Scientist: The target is a bacterial nuclear transport factor 2 family protein: MTHSLLVPVFAASVLLASCSSTNVAPSPDPRAELLALHEEAMRAHRESSADLLLRADAPDYVSANRGQITQPSLDVRRERFRQYLGTTRFSEYIDVVPPIVRVSDDGSLGWVIVQVRATGVQTTQEGGSKPLAFESAWIELYERREGSWYRIGNVSNFRP

The starting binder is a nanobody: QVQLQESGGGLVQAGGSLRLSCAASGTSIDSYNVGWYRQAPGKEREFVATIWFTGATFYADSVKGRFTISRDNAKNTVYLQMNSLKPEDTAVYYCAVGDMPFGDFDYWGQGTQVTVSS

Structure prediction before any mutation:
Amino acid sequence: MTHSLLVPVFAASVLLASCSSTNVAPSPDPRAELLALHEEAMRAHRESSADLLLRADAPDYVSANRGQITQPSLDVRRERFRQYLGTTRFSEYIDVVPPIVRVSDDGSLGWVIVQVRATGVQTTQEGGSKPLAFESAWIELYERREGSWYRIGNVSNFRP
Amino acid sequence: QVQLQESGGGLVQAGGSLRLSCAASGTSIDSYNVGWYRQAPGKEREFVATIWFTGATFYADSVKGRFTISRDNAKNTVYLQMNSLKPEDTAVYYCAVGDMPFGDFDYWGQGTQVTVSS
């Protein structure tokens, strides 16, 4: 009785399936992605950048504030934020509590709940300045579309 | 519900003056920003002026030095004083009330016609 048949089958096939561990980056954590988008929006205020602030906005963005729903176009939002940020210099623009981040079980929806305190000055066209201070809390809503997060709306509770 | 009522429009000769009013009801405007916009026939609506709840004012280049926006919170009213009027200022003028920092205007008036004859 010969036992020489075991060697050829054992050596050739086994090694092909086990070596796929190279160069696979971990998928980003969706909560970490939304936190980064929130920090980008915070930085946009400190840097006076309307384009950075609105970068992730969806064209179907919906806002709810003070008992009203609005859906301004991106062009209207951009002009308004350019006036606001172009004339405002913040000395403080901070989260007063850690942001609360939630993501749906399937990762398609997310929301970030924040409370922000802001202090700064606005430059008037006459060359003077006026103090600006407010505190606001809001929920920012996100939808994942074709692999990217889009800001689809907010619900805000502004207190000047 | 919040309502905005513009008034003070009309016909005026070039070089003349008008004062527009925007009276708000249903809410206090103390904590709002208020803007004036205008639309001429066949043109897009354009920014004219805004006054923030801080009292800071901003103007379109085309009206700077001629128009003055102001507010009277006790009367819940915003004004646009328009001096040295030109035929190109002819438009329907709208007031709008909204919040910053989110940049949205929540309420719009129905508009008042301003006509500047040459």

Where do they meet?

Colleague: Numbering each chain sequentially, the binder's CDR2 lies against target Tyr84, Thr87, Gln122 and Leu132, CDR1 against Arg66 and Pro160, and CDR3 against Asn65, Arg66, Gln68, Arg80 and Tyr84. All structures and binding effects here are computed predictions, not experimental findings.

Scientist: The binder's Asp104, in CDR3, only grazes target Thr70, Pro72 and Arg80. What is the predicted net effect of Asp104→Asn?

Colleague: A net loss in predicted binding, with no reliable pose. Asparagine has nearly the same shape, so the negative charge may matter, perhaps because Arg80 is nearby.

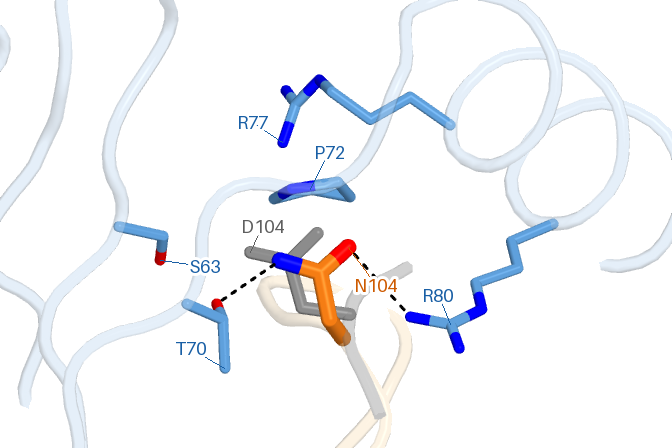
Asp104→Asn near target Thr70, Pro72 and Arg80, with the old side chain gray, the new one orange and target residues blue. Only one of the repeated predictions is pictured each time, with dashes for its possible hydrogen bonds; the discussion ignores those that don't recur across predictions.

Scientist: Pro101 in CDR3 rests on target Tyr84. Tell me if Pro101→Trp/Asp104→Trp compromises modelled binding.

Colleague: Yes, it does, and the mutant's placement is uncertain. Two bulky rings may crowd the loop, though neither swap can be blamed alone.

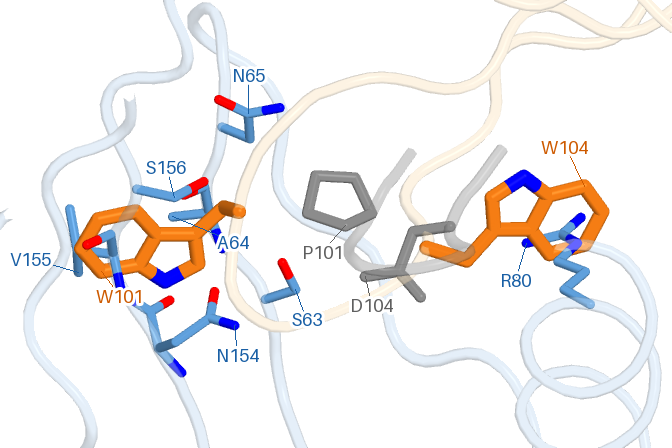
Pro101→Trp/Asp104→Trp, overlaid on the earlier pose, with target Ser63, Asn65, Arg80 and Asn154.

Scientist: In CDR2, Thr54 hydrogen-bonds to target Gln122 and touches Leu132, while Gly55 brushes Lys130. How should Thr54→Ile/Gly55→Gln rank against the current lead, still our starting design?

Colleague: Below it in predicted binding, without a dependable pose. Isoleucine lacks the hydroxyl, and replacing glycine may strain the turn.

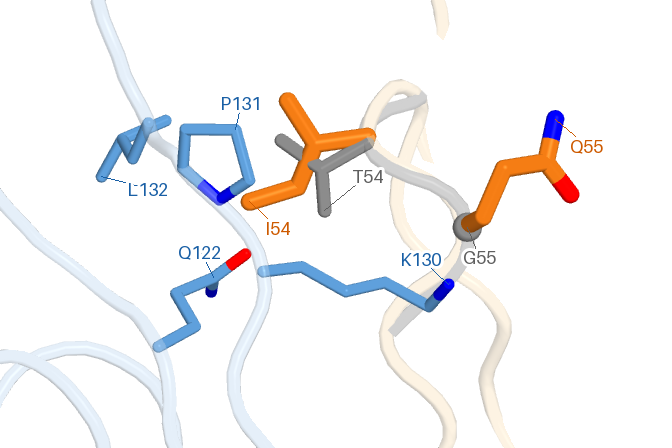
Thr54→Ile/Gly55→Gln, overlaid on the earlier pose, with target Gln122, Lys130 and Leu132.

Scientist: Back at the lightly touching Asp104, what is the net effect of Asp104→Tyr?

Colleague: A predicted loss, and the model cannot place it confidently. Both a small amide and a large ring fall short, consistent with a preference for the carboxylate.

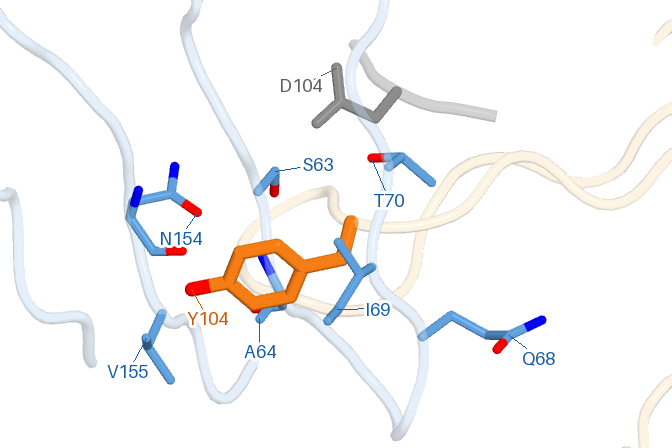
Asp104→Tyr, overlaid on the earlier pose, with target Ser63, Gln68, Thr70 and Asn154.

Scientist: In CDR3, Gly103 makes a backbone hydrogen bond to target Arg80, which Phe105 hardly reaches. Does Gly103→Met/Phe105→Tyr compromise binding in the model?

Colleague: It doesn't; predicted binding strengthens, and this becomes the current lead. Met103 keeps the backbone bond and lies against Arg80, Phe81 and Tyr84. Tyr105 touches Gln68 and bonds to Arg80 through the backbone. Binder Pro101 leaves Tyr84, while Met100 gains target Phe134 and Phe158. Better coverage of aromatic surface probably helps, but the credit belongs to the pair.

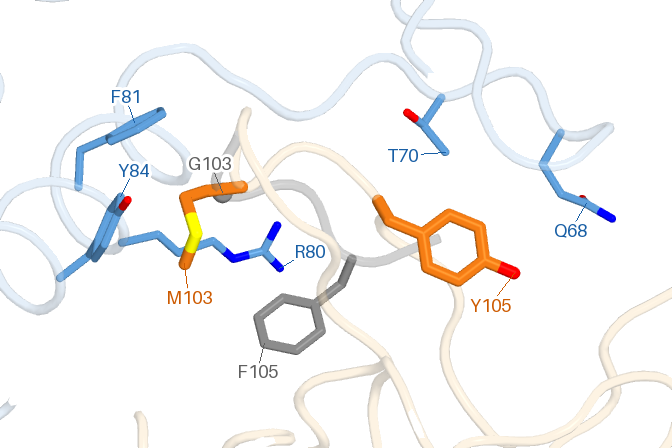
Gly103→Met/Phe105→Tyr with target Gln68, Arg80, Phe81 and Tyr84.

Scientist: Tyr59 in CDR2 has a backbone bond to target Gln125, and Phe102 in CDR3 sits against Trp138, Asn154 and Ser156. Where does Tyr59→Ser/Phe102→Leu rank?

Colleague: Below the current lead in computed binding. Ser59 still bonds to Gln125, but Leu102 merely skims Phe81, and neighboring CDR3 contacts with Tyr84, Trp138 and Ser63 disappear. The phenyl ring may seat the loop, although this mutant doesn't isolate it.

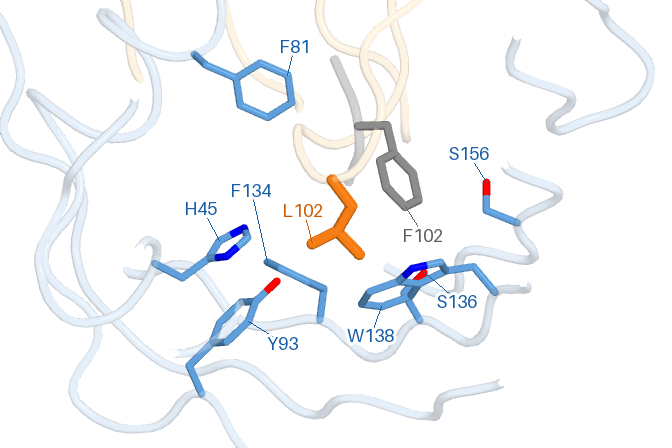
Phe102→Leu with target Phe81, Trp138 and Ser156.

Scientist: Asp104 now hydrogen-bonds to target Ser63, Asn154 and Thr70. Tyr107, also in CDR3, bonds to Gln68 and the Ile69 backbone. What is the net effect of Asp104→Val/Tyr107→Glu?

Colleague: A large predicted loss, with no trustworthy pose. Valine's side chain cannot hydrogen-bond and glutamate lacks tyrosine's flat face, so either could contribute.

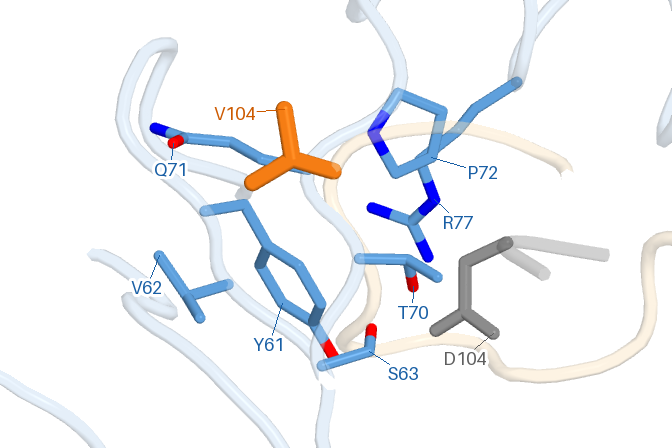
Asp104→Val, overlaid on the earlier pose, with target Ser63, Thr70 and Pro72.

Scientist: Pro101 now nestles against target Phe134, Trp138 and Phe158. Tell me if Pro101→Leu compromises predicted binding.

Colleague: Yes, severely, and no convincing pose emerges. Leucine is hydrophobic too, so proline's compact shape or its restraint on the backbone probably matters.

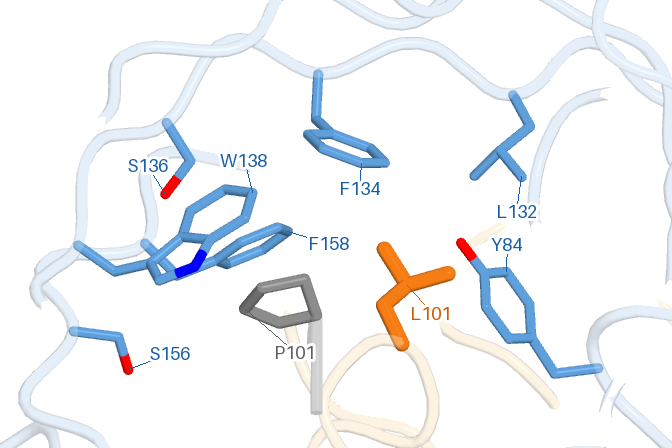
Pro101→Leu with target Phe134, Trp138 and Phe158.

Scientist: Trp52 in CDR2 leans on target Tyr84 and Gln122. How should Trp52→Tyr rank?

Colleague: Far above the current lead in predicted binding, so it takes over. Tyr52 keeps those contacts and adds hydrogen bonds to the backbone of Gln83 and Tyr84, while binder Tyr59 settles against Gln125. A smaller ring tipped with a hydroxyl seems to suit this helix.

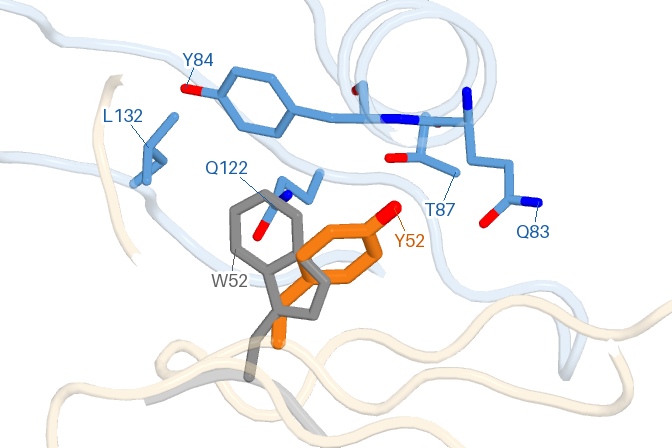
Trp52→Tyr with target Gln83, Tyr84 and Gln122.

Scientist: In CDR2, Phe53 covers target Leu132, Phe158 and Pro160, and Phe58 meets Gln83, Thr87 and Gln125. What is the net effect of Phe53→Gln/Phe58→Asn?

Colleague: A net loss in modelled binding. Asn58 hydrogen-bonds to Thr87 and Gln125, but Gln53 only brushes Ala133 and Pro160, and other contacts reshuffle. The new polar bonds apparently don't repay the lost aromatic packing.

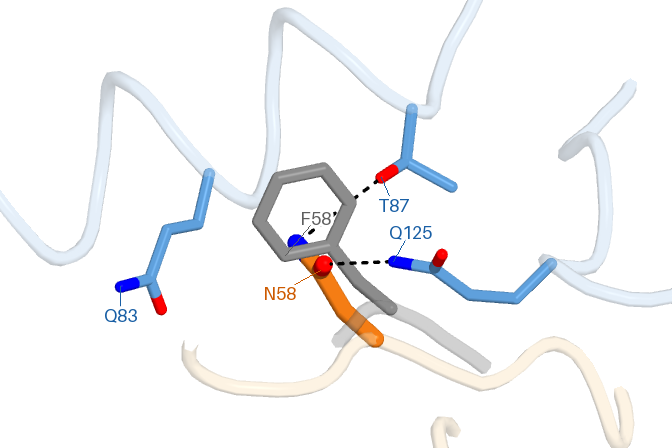
Phe58→Asn with target Gln83, Thr87 and Gln125.

Scientist: Asp106 in CDR3 forms a salt bridge with target Arg80. Does Asp106→Phe compromise predicted binding?

Colleague: It doesn't; it strengthens it, giving a new current lead. Phe106 lies along Asn65, Arg66 and Gln68, and binder Tyr105 packs against Arg80, though binder Ser31 loses its bonds to Arg66. An exposed salt bridge can be worth little, and a ring covering these polar side chains may offer more.

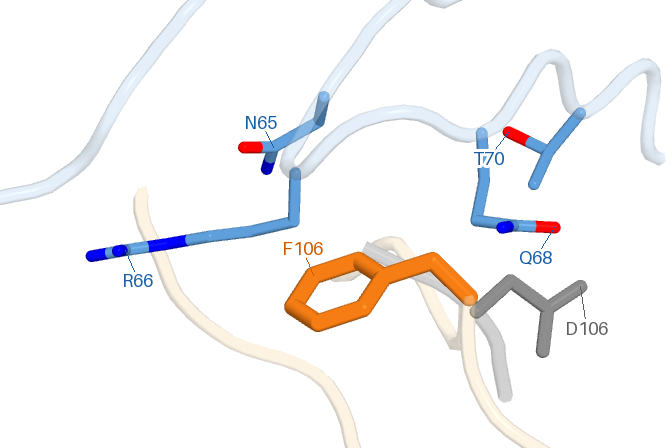
Asp106→Phe, with the old binder overlaid on the new pose, beside target Asn65, Arg66 and Gln68.

Scientist: Tyr59 touches target Gln125 and bonds to Glu126. Tyr107 rests on Arg66 and Gln68 and bonds to Arg66's backbone. Where does Tyr59→His/Tyr107→Glu rank?

Colleague: Below the current lead, by prediction. His59 scarcely reaches Gln125, Glu107 has just a hydrogen bond to Gln68, and binder Phe106 slips off Asn65. Reduced ring packing at either position could explain it.

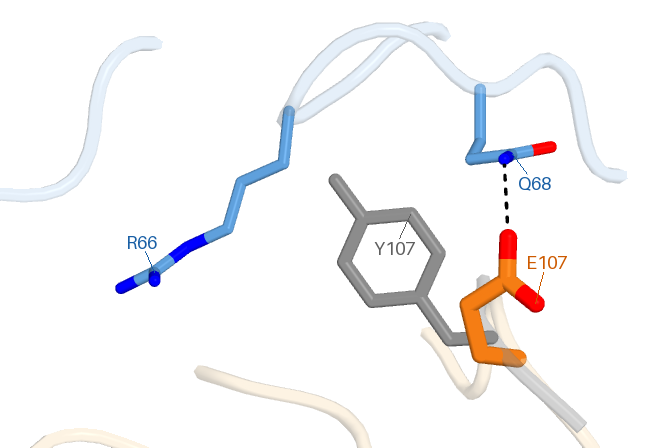
Tyr107→Glu with target Arg66 and Gln68.

Scientist: Thr54 bonds to target Gln122 and touches Leu132, and its CDR2 neighbor Ala56 meets Gln122 and Lys130. What is the net effect of Thr54→Tyr/Ala56→Leu?

Colleague: A large loss in computed binding. Tyr54 keeps the bond and Leu56 touches Gln122 and Thr124, but binder Tyr52 comes off Tyr84 and Gln122, and Tyr59 off Gln125. The added bulk seems to displace the rest of the loop.

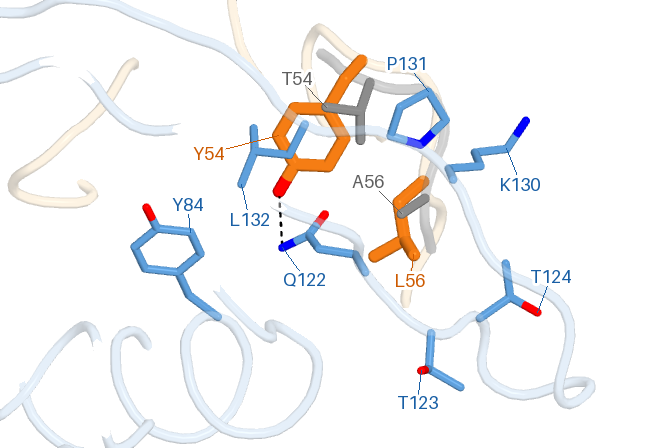
Thr54→Tyr/Ala56→Leu with target Tyr84, Gln122, Thr124 and Leu132.

Scientist: In the current lead, Pro101 sits against target Trp138. Tell me if Pro101→Glu compromises modelled binding.

Colleague: Yes, heavily, leaving the pose unresolved. Burying a charge among aromatics is probably costly, but leucine and the tryptophan-containing mutant also fall short, pointing to proline's geometry.

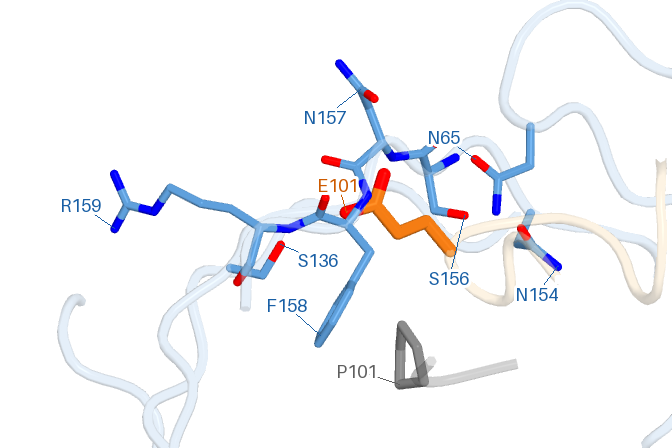
Pro101→Glu, overlaid on the earlier pose, with target Ser136, Ser156 and Phe158.

Scientist: Phe58 touches target Gln83, and Met100 in CDR3 reaches Tyr84, Leu132 and Phe158. How should Phe58→Asn/Met100→Leu rank?

Colleague: Far below the current lead in predicted binding. Asn58 bonds to Glu79, Leu100 trades the hydrophobic cluster for Gln122, and binder Tyr59 loses Gln125. Methionine's flexible reach may be needed, but Asn58 appears in another weaker mutant too, so the cause stays open.

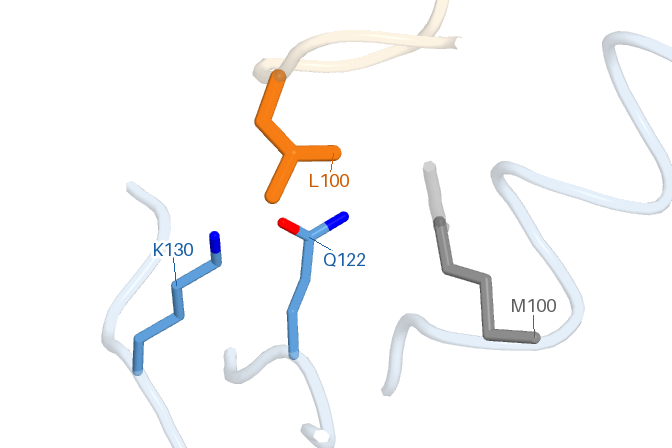
Met100→Leu, with the old binder overlaid on the new pose, beside target Gln122 and Lys130.

Scientist: Tyr105 lies on target Arg80, and Phe106 on Asn65, Arg66 and Gln68. What is the net effect of Tyr105→Asp/Phe106→Trp?

Colleague: A steep predicted loss, with no secure pose. Aspartate may not replace a ring against arginine, or tryptophan may be too large next door.

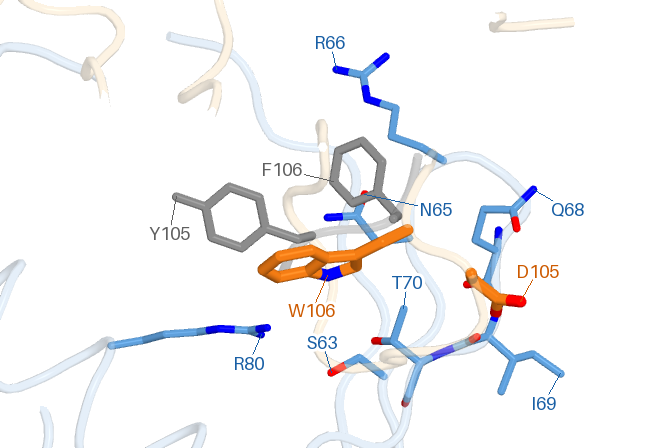
Tyr105→Asp/Phe106→Trp, overlaid on the earlier pose, with target Asn65, Arg66, Gln68 and Arg80.

Scientist: Tyr32 in CDR1 both packs against and hydrogen-bonds to target Arg66. Does Tyr32→Gly compromise predicted binding?

Colleague: Yes, greatly. Gly32 makes no lasting contact, and the binder also loses Ser31 against Pro160, Asp99's bond to Asn65 and Phe102 against Glu140. The tyrosine probably braces neighboring residues as well as holding Arg66.

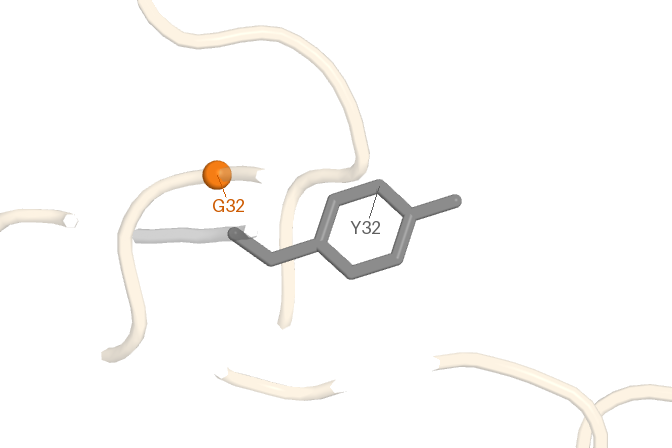
Tyr32→Gly, with the old binder overlaid on the new pose and no target residue close enough to draw.

Scientist: Which design comes out best overall?

Colleague: The one carrying Trp52→Tyr/Gly103→Met/Phe105→Tyr/Asp106→Phe, with a confidently modelled interface and far better predicted binding than the start: QVQLQESGGGLVQAGGSLRLSCAASGTSIDSYNVGWYRQAPGKEREFVATIYFTGATFYADSVKGRFTISRDNAKNTVYLQMNSLKPEDTAVYYCAVGDMPFMDYFYWGQGTQVTVSS

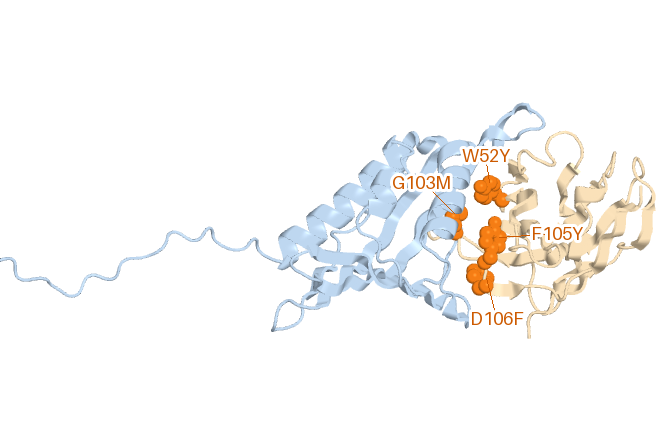
The whole final complex, with the target pale blue, the binder pale orange and side chains that differ from the start as orange spheres.

Scientist: So what does this target want from a binder?

Colleague: The predictions favor a hydrophobic CDR3 tip, with Met100, Pro101, Phe102 and Met103 covering target Phe81, Tyr84, Leu132, Trp138 and Phe158. Beside it they favor Asp104, bonding to Ser63. Around target Arg66, Gln68 and Arg80, they favor aromatic rings at binder positions 32, 105, 106 and 107, and at 106 even over a salt bridge.

In CDR2 they favor tyrosine at 52 against target Tyr84 and Gln122, although its bonds to the helix backbone don't persist in the final model. Small residues at 54 to 56 and rings at 53, 58 and 59 also look preferable, on evidence from paired swaps only. The predictions argue against replacing Pro101 or Asp104, removing Tyr32's side chain, crowding the CDR2 turn, or exchanging well-packed rings for small polar groups.